Engineer: This site mixes exposed hydrophobic side chains with polar loops and charged groups. How does a binder cover the first without burying the others unpartnered? The target is a bacterial SET domain-containing protein-lysine N-methyltransferase, and the binder is a nanobody.

Target sequence: MKTMVQNSSIHGRGLFSSTEIKEGEHIGTFEGIPAKRNNKYILWLEEEKGLIPYRIINEMKYANHSTSPNAELDGLNMFATKRIFIGEEITFHYGSDWS

Starting nanobody: QVQLVESGGGLVQAGGSLRLSCAASGYTSSIATMGWFRQAPGKEREGVAAMLIGSGYTLYADSVKGRFTISRDKGKNTVYLQMDSLKPEDTATYYCAANRRTPSGDLEWHWGQGTQVTVSS

Predicted complex (target, then binder):
């Protein structure tokens, strides 16, 4: 396991790295089920018929937002955009695709 | 607006011990992680130990597990690195660091100036 959920000093809970993660390395996969948008942890994915909402049900949902993140999403997969040090909080840019 | 001051480095023989201290001041309430990093000449800076401030959870690089211990004082403004069973391979400049989350949600690293640890055989 490259990640863990722990209390953040600022944001309730957060996703933290348990090891060093190299730039470009796969961090984890969001696990989602199709949803109607009326709860937290919704990821919108582009599919043939447009944006489809998925409710994320695994620990990846605790990754917090940053405007200068150290990770990014490609579909349901999260990848490091820079070296992530041990104990560093993992963040991505939420944009309009995550609520 | 976060300032980190480390101390406690020095020269020690293999098998010996040192204790590093890092005092944090300024806007410390937003610190998510405090940790210790090291860099030997010609090598990349690497993480050694970290403490997640919200939970108190501690993490260690494999190379130092069982030998190094990160801790903090009651006020949580000072962290320590107890280094036992030191090896020549531990020789490096050691840096205290804090990963701080700004109000806009950005992550921001703050680094100390570093303290030299030299382990002779």
């Amino acid at each position: 396991m490259k990640t863990m959920v722990q209390n953040s000093s600022i944001h309730g809970r957060g996703l933290f790295s348990s090891t060093e993660i190299k730039e470009g390395e796969h961090i984890g996969t969001f696990e989602g089920i199709p949803a109607k948008r009326n709860n937290k942890y919704i990821l919108w994915l582009e599919e043939e018929k447009g944006l489809i909402p998925y409710r994320i049900i695994n620990e990846m949902k605790y990754a917090n937002h940053s405007t200068s993140p150290n990770a990014e999403l490609d579909g349901l997969n999260m990848f490091a955009t820079k070296r992530i040090f041990i104990g560093e909080e993992i963040t991505f840019h939420y944009g309009s695709d995550w609520s | 607006q976060v300032q980190l001051v480390e101390s406690g480095g020095g020269l020690v023989q293999a098998g010996g011990s040192l204790r590093l201290s890092c005092a944090a001041s300024g806007y410390t309430s937003s610190i998510a992680t405090m940790g210790w990093f090291r860099q030997a000449p010609g090598k990349e800076r690497e993480g050694v130990a970290a403490m997640l401030i919200g939970s108190g959870y501690t993490l260690y690089a494999d190379s130092v597990k069982g030998r190094f211990t990160i801790s903090r004082d009651k006020g949580k403004n000072t962290v320590y690195l107890q280094m036992d069973s030191l090896k020549p391979e531990d020789t490096a400049t050691y840096y205290c660091a804090a990963n701080r989350r700004t109000p806009s949600g950005d992550l921001e690293w703050h680094w100390g100036q570093g303290t030299q640890v030299t382990v002779s055989s």

Analyst: All structures and binding effects here come from computation rather than measurement. Numbering is sequential along each chain, not by an antibody scheme. At the start, the binder's CDR2 lies against target M4, Q6, F16 and I86, while its CDR3 reaches target I10, the loop around S68, and E88. Its framework also meets target R83 and F85.

Engineer: What happens with the binder substitutions A32->T, N99->R and W109->K?

Analyst: The mutant ranks far worse than the start, with no reliable pose. Binder A32 and N99 only graze the target, but W109 in CDR3 rests on target F85 and E88. Lysine probably cannot replace that broad aromatic surface, though any of the changes could be responsible.

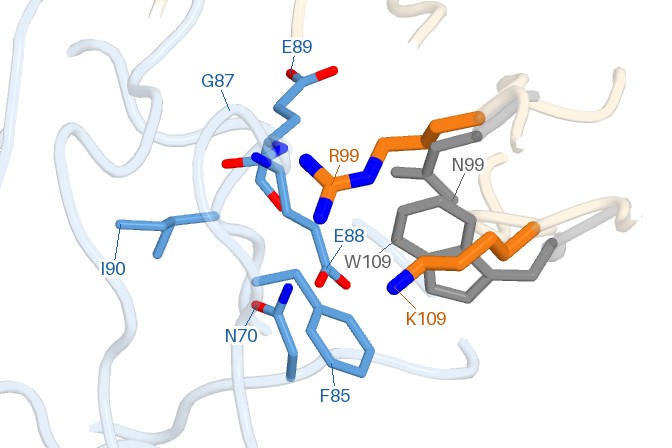
N99->R and W109->K are overlaid on the earlier pose near target F85, E88 and E89, with old side chains gray, new ones orange and target residues blue. Here and below, any dashes link polar atoms that lie close in one sampled model; the description keeps to bonds found in a majority of the models.

Engineer: And L52->D with D106->A and L107->V?

Analyst: Predicted affinity is much lower, and the placement becomes uncertain. Binder L52 in CDR2 sits against target M4, Q6, F16 and G87, a largely nonpolar spot where aspartate would be costly to strip of water. Alanine also lacks the side chain that lets binder D106 hydrogen-bond to target T67 and S68. Binder L107 has little contact to lose.

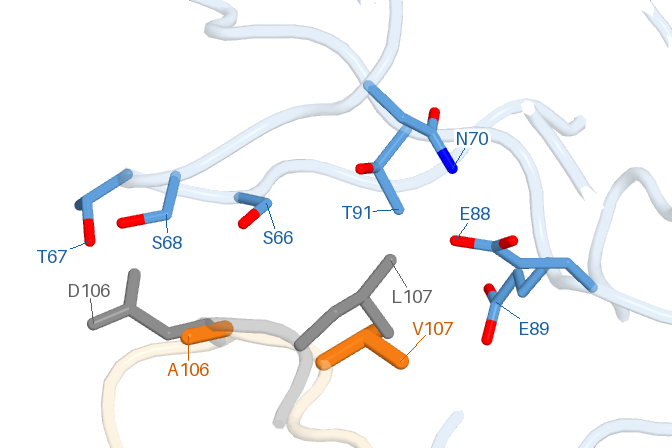
D106->A and L107->V are overlaid on the earlier pose near target T67, S68 and E88.

Engineer: How about A50->H, R101->I and D106->N?

Analyst: This mutant underperforms badly in silico and has no dependable pose. Histidine may crowd target I86, which binder A50 touches. Isoleucine cannot reproduce binder R101's hydrogen bonds to target H11 and H65 or its salt bridge with target E89. Asparagine removes the charge at binder 106, and these effects cannot be separated.

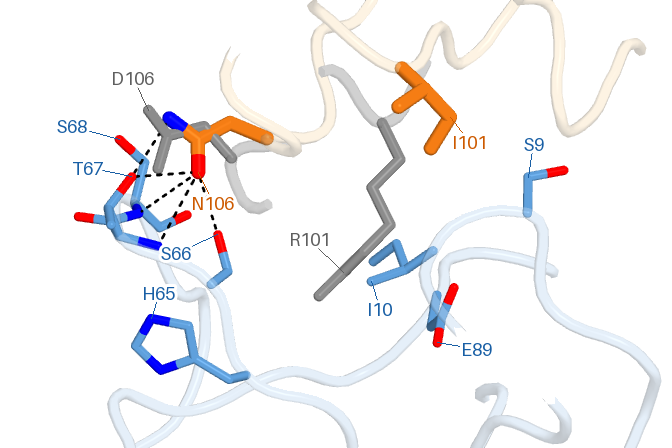
R101->I and D106->N appear with target I10, H65, T67 and E89.

Engineer: What do A32->Y and N99->R do together?

Analyst: They make the design far less likely to bind, by the model, and no clear pose emerges. Binder A32 in CDR1 just brushes target S9, F16 and E89, as binder N99 does target E88 and E89. Such faint contacts don't explain the result, though the larger side chains may lack room.

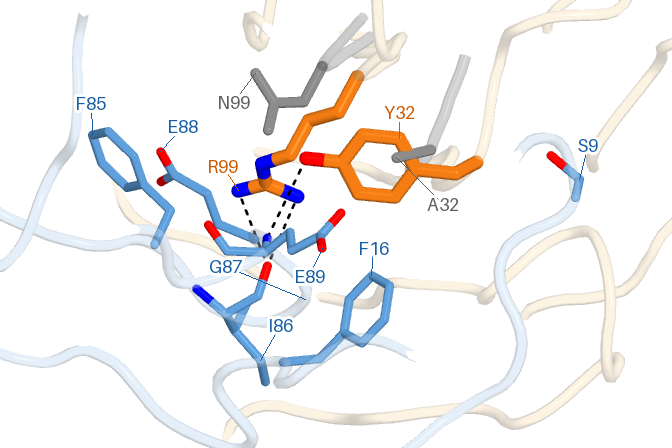
A32->Y and N99->R are shown with target S9, F16, E88 and E89.

Engineer: Suppose the substitutions are S30->K and L59->F.

Analyst: That mutant ranks worse. Binder 30 loses its faint touch on target S9 and I10. In CDR2, F59 keeps leucine's contacts with target M4, S18 and I86 and adds F16 and G87, while binder D106 gains a hydrogen bond to target S68. However, binder T33 stops packing on target G87, L52 leaves target M4, and S55 loses its hydrogen bond to target Q6. The ring may gain its contacts by displacing its neighbors.

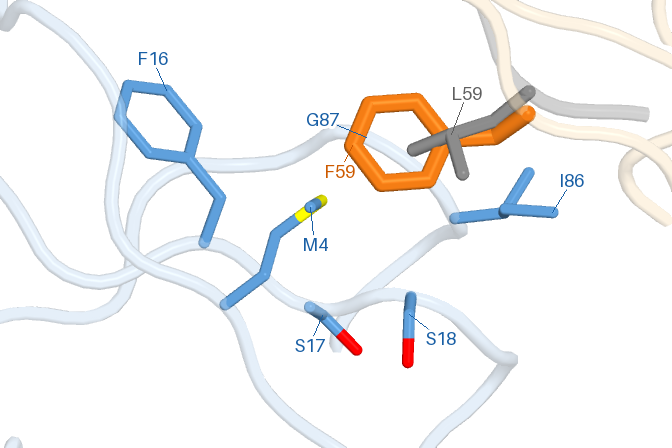
L59->F is shown among target M4, F16, S18, I86 and G87.

Engineer: What about G54->L, D106->R and L107->F?

Analyst: The mutant is predicted to bind better and becomes the running best, carrying all these substitutions forward. Binder G54 in CDR2 hardly reaches target N7, S8 and S9, whereas leucine lies against them. In CDR3, F107 turns a marginal position into a contact with target I10. R106 leans on target S68 in place of aspartate's hydrogen bonds, and binder R101 loses its salt bridge with target E89. Added packing plausibly outweighs the polar losses, but no single substitution can take the credit.

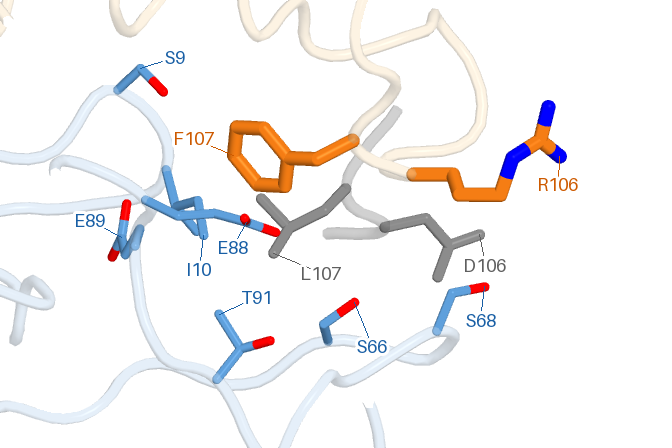
L107->F and D106->R appear with target I10, S66, S68 and E89.

Engineer: On that background, how do T33->E and A50->R fare?

Analyst: Far worse in the ranking, with no trustworthy pose. Binder T33 in CDR1 fits against target G87 and hydrogen-bonds to its backbone, while binder A50 meets target I86. Long, charged side chains probably suit neither close approach.

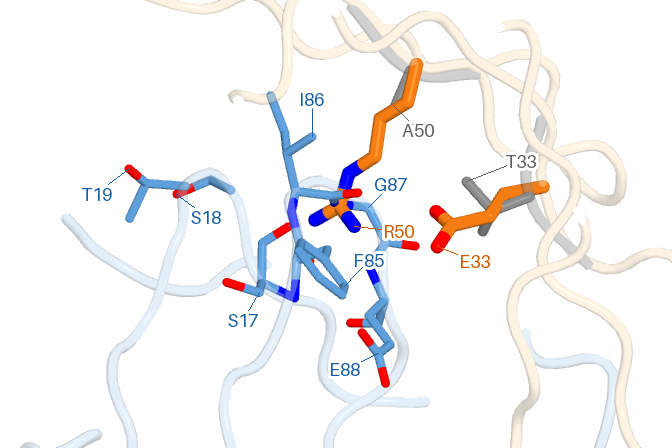
A50->R and T33->E are overlaid on the earlier pose near target I86, G87 and E88.

Engineer: And L52->R with G105->R?

Analyst: Predicted affinity is far lower than for the running best, and the pose is unresolved. Arginine at binder 52 would bring charge to target M4 and F16, so either sign seems unwelcome there. Binder G105 only skims target S66, but replacing glycine could also restrict the CDR3 backbone.

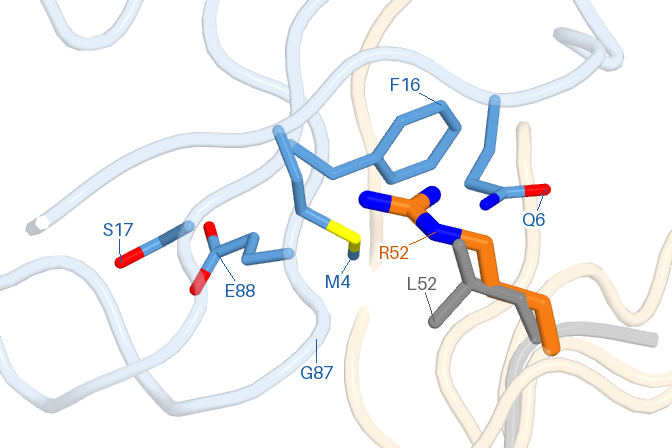
L52->R is overlaid on the earlier pose near target M4, Q6 and F16.

Engineer: What comes of Y57->G and G105->S?

Analyst: The mutant underperforms by a wide margin in silico. Binder Y57 in CDR2 covers target M4 and Q6, but glycine makes no lasting contact, and binder L52 loses target M4 too. S105 skims target S66 just as glycine does. The missing ring is the likelier cause, since it may both cover the methionine and support its neighbor.

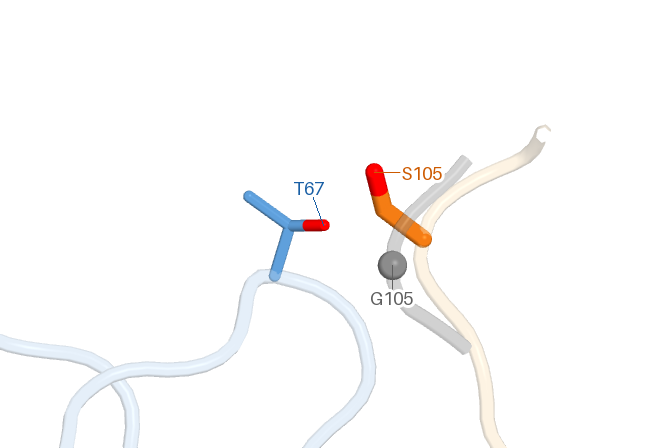
G105->S is shown beside target T67.

Engineer: How does Y57->T do with N99->D?

Analyst: It is predicted to bind much worse, without a credible pose. Threonine offers far less surface than tyrosine to target M4 and Q6. Aspartate at binder 99 also puts a negative charge near target E88, so lost packing and repulsion are both plausible.

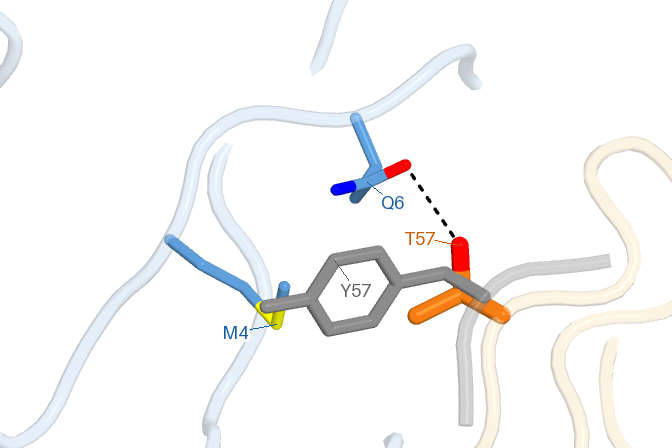
Y57->T is shown beside target M4 and Q6.

Engineer: Take L52->N, L54->P and R106->E.

Analyst: The model makes that mutant far less likely to bind and cannot place it confidently. Asparagine puts a polar amide where binder L52 meets target M4 and F16. Proline may bend CDR2 away from target N7, S8 and S9. Glutamate reverses the charge beside target S68, although the start tolerates an acid at binder 106.

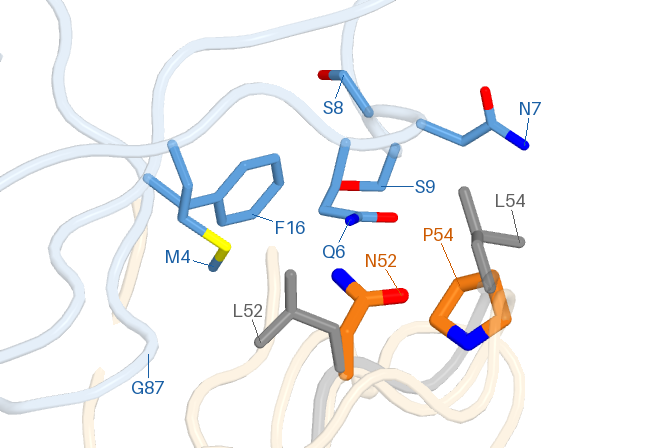
L52->N and L54->P are overlaid on the earlier pose near target M4, N7, S8 and F16.

Engineer: What is the effect of T33->Y, S55->H and Y57->H?

Analyst: The mutant ranks far below the running best, and its pose is uncertain. Tyrosine may be too bulky for binder T33's place against target G87. Both histidines alter how the binder meets target Q6, replacing S55's hydrogen-bonding hydroxyl and giving position 57 a smaller, more polar ring.

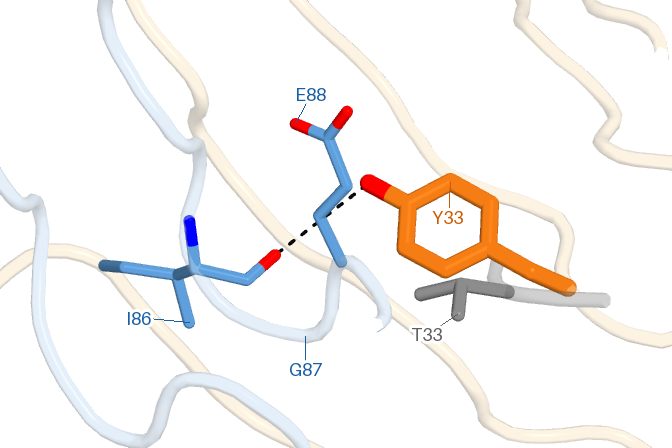
T33->Y appears with target I86, G87 and E88.

Engineer: And T33->L, L52->E and L54->H?

Analyst: Much lower predicted affinity, with no settled pose. Leucine at binder 33 has no hydroxyl to offer the backbone of target G87. Glutamate at 52 brings charge to target M4 and F16, and histidine at 54 changes the shape presented to target N7, S8 and S9. Any of these could contribute.

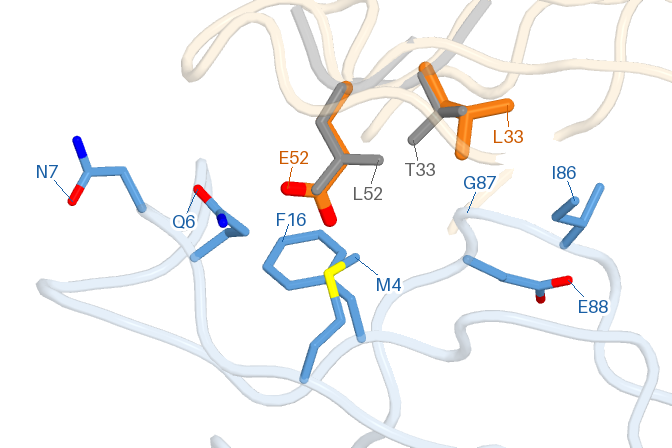
L52->E and T33->L are overlaid on the earlier pose near target M4, F16 and G87.

Engineer: What about L52->I with R100->Y?

Analyst: This mutant outperforms the running best in silico and replaces it, so both substitutions stay. Binder I52 keeps target M4, Q6 and F16 but lets go of G87, and binder R101 comes off target I10. Neither arginine nor tyrosine at binder 100 in CDR3 touches the target consistently. The contacts don't explain the gain. Isoleucine preserves the hydrophobic character, and either change might help shape its loop.

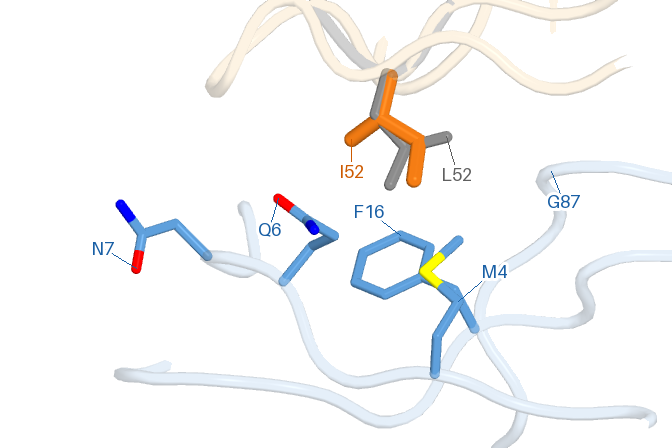
L52->I is shown among target M4, Q6, F16 and G87.

Engineer: From there, how do L54->Q, N99->R and R106->N perform?

Analyst: The mutant ranks far worse. Binder L54 now rests on target N7 and S8, and glutamine keeps only N7. N106 retains arginine's packing and hydrogen bond with target S68, while R99 adds packing and a salt bridge with target E88. The contacts hardly account for so large a drop, but a new salt bridge need not repay the cost of desolvating and accommodating arginine.

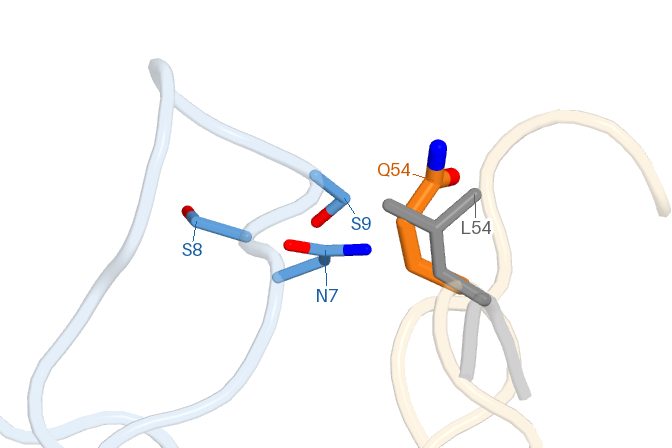
L54->Q is shown beside target N7, S8 and S9.

Engineer: And I52->V with F107->P?

Analyst: Binding is predicted to be much worse, and no firm pose remains. Valine is still hydrophobic but may be too short to span target M4, Q6 and F16. Proline removes the binder's aromatic ring from target I10 and constrains CDR3, so valine alone cannot be blamed.

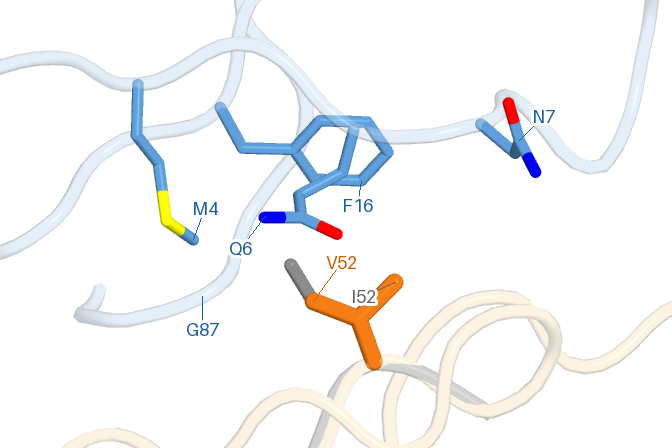
I52->V appears with target M4, Q6 and F16.

Engineer: What happens with L54->S, Y57->H and L59->H?

Analyst: By the model, binding is far less likely, and the placement is unreliable. Serine offers less surface to target N7 and S8. The histidines put polar rings where binder Y57 covers target M4 and Q6 and binder L59 covers target M4, S18 and I86. Together they probably erode CDR2's nonpolar face.

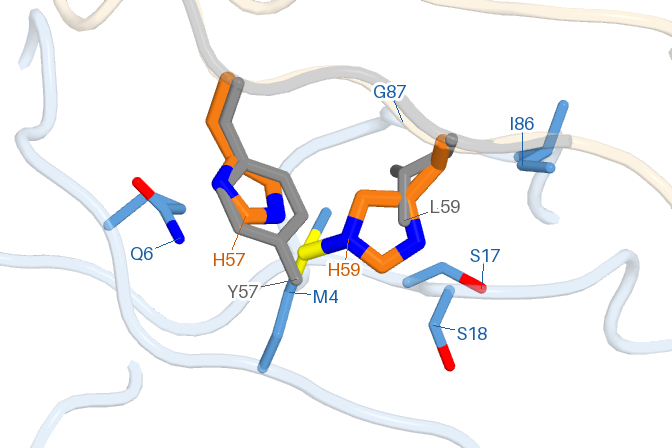
L59->H and Y57->H are shown with target M4, Q6, S18 and I86.

Engineer: How about I52->R and Y57->L?

Analyst: The mutant underperforms heavily in silico, with no convincing pose. Arginine at binder 52 again brings charge toward target M4 and F16. Leucine at 57 stays hydrophobic but lacks tyrosine's flat face for target M4 and Q6, and its own effect is unknown.

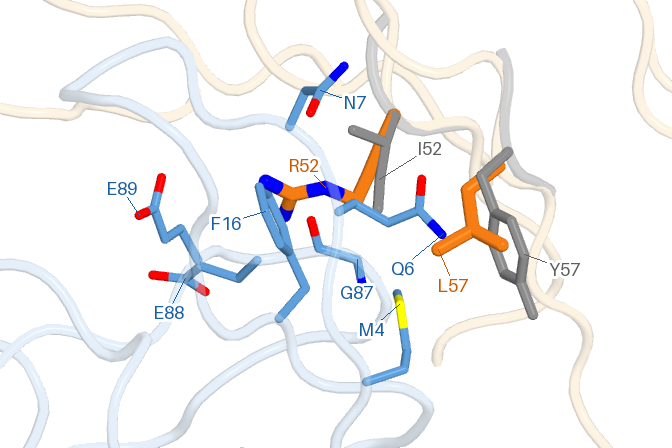
I52->R and Y57->L are overlaid on the earlier pose near target M4, Q6 and F16.

Engineer: Which design is best overall?

Analyst: The one carrying L52->I, G54->L, R100->Y, D106->R and L107->F. It ranks far better than the start, although its predicted interface is only moderately confident.

Final nanobody: QVQLVESGGGLVQAGGSLRLSCAASGYTSSIATMGWFRQAPGKEREGVAAMIILSGYTLYADSVKGRFTISRDKGKNTVYLQMDSLKPEDTATYYCAANYRTPSGRFEWHWGQGTQVTVSS

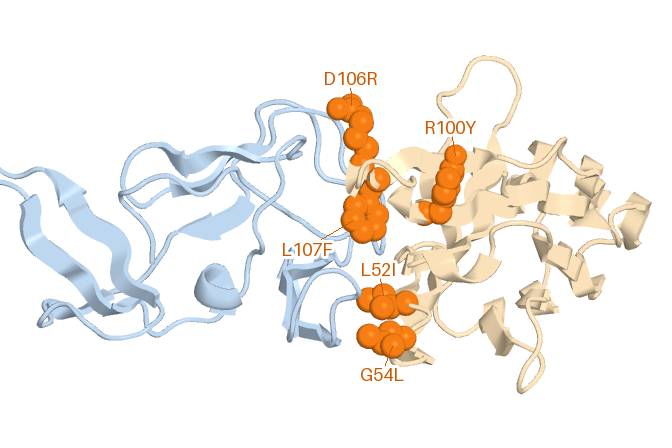
The whole final complex has the target in pale blue, the binder in pale orange and the side chains that differ from the start as orange spheres.

Engineer: So what does this target want from a binder?

Analyst: The predictions favor a largely hydrophobic CDR2 over the target's strands. That means isoleucine or leucine at binder 52 against target M4, Q6 and F16, tyrosine at 57 over M4 and Q6, and leucine at 59 against M4, S18 and I86. Leucine at binder 54 extends the cover to target N7 and S8. Small side chains appear to suit the close approaches, with binder A50 at target I86 and binder T33 and S55 hydrogen-bonding to target G87 and Q6, respectively.

In CDR3, the favored design has F107 on target I10, R106 on target S68, and W109 on target F85 and E88. Framework F37 and W111 also cover target F85, and the backbone of binder R45 hydrogen-bonds to target R83. Binder E44 ends up near the like-charged target E20, a possible liability.

The predictions argue against charged or polar residues at binder 52, smaller ones at 57, bulk at 33 and 50, charge at 99, and proline at 54 or 107. Every mutant combines substitutions, so these preferences are inferences. Overall, they favor well-fitted packing over added contacts that disturb their neighbors.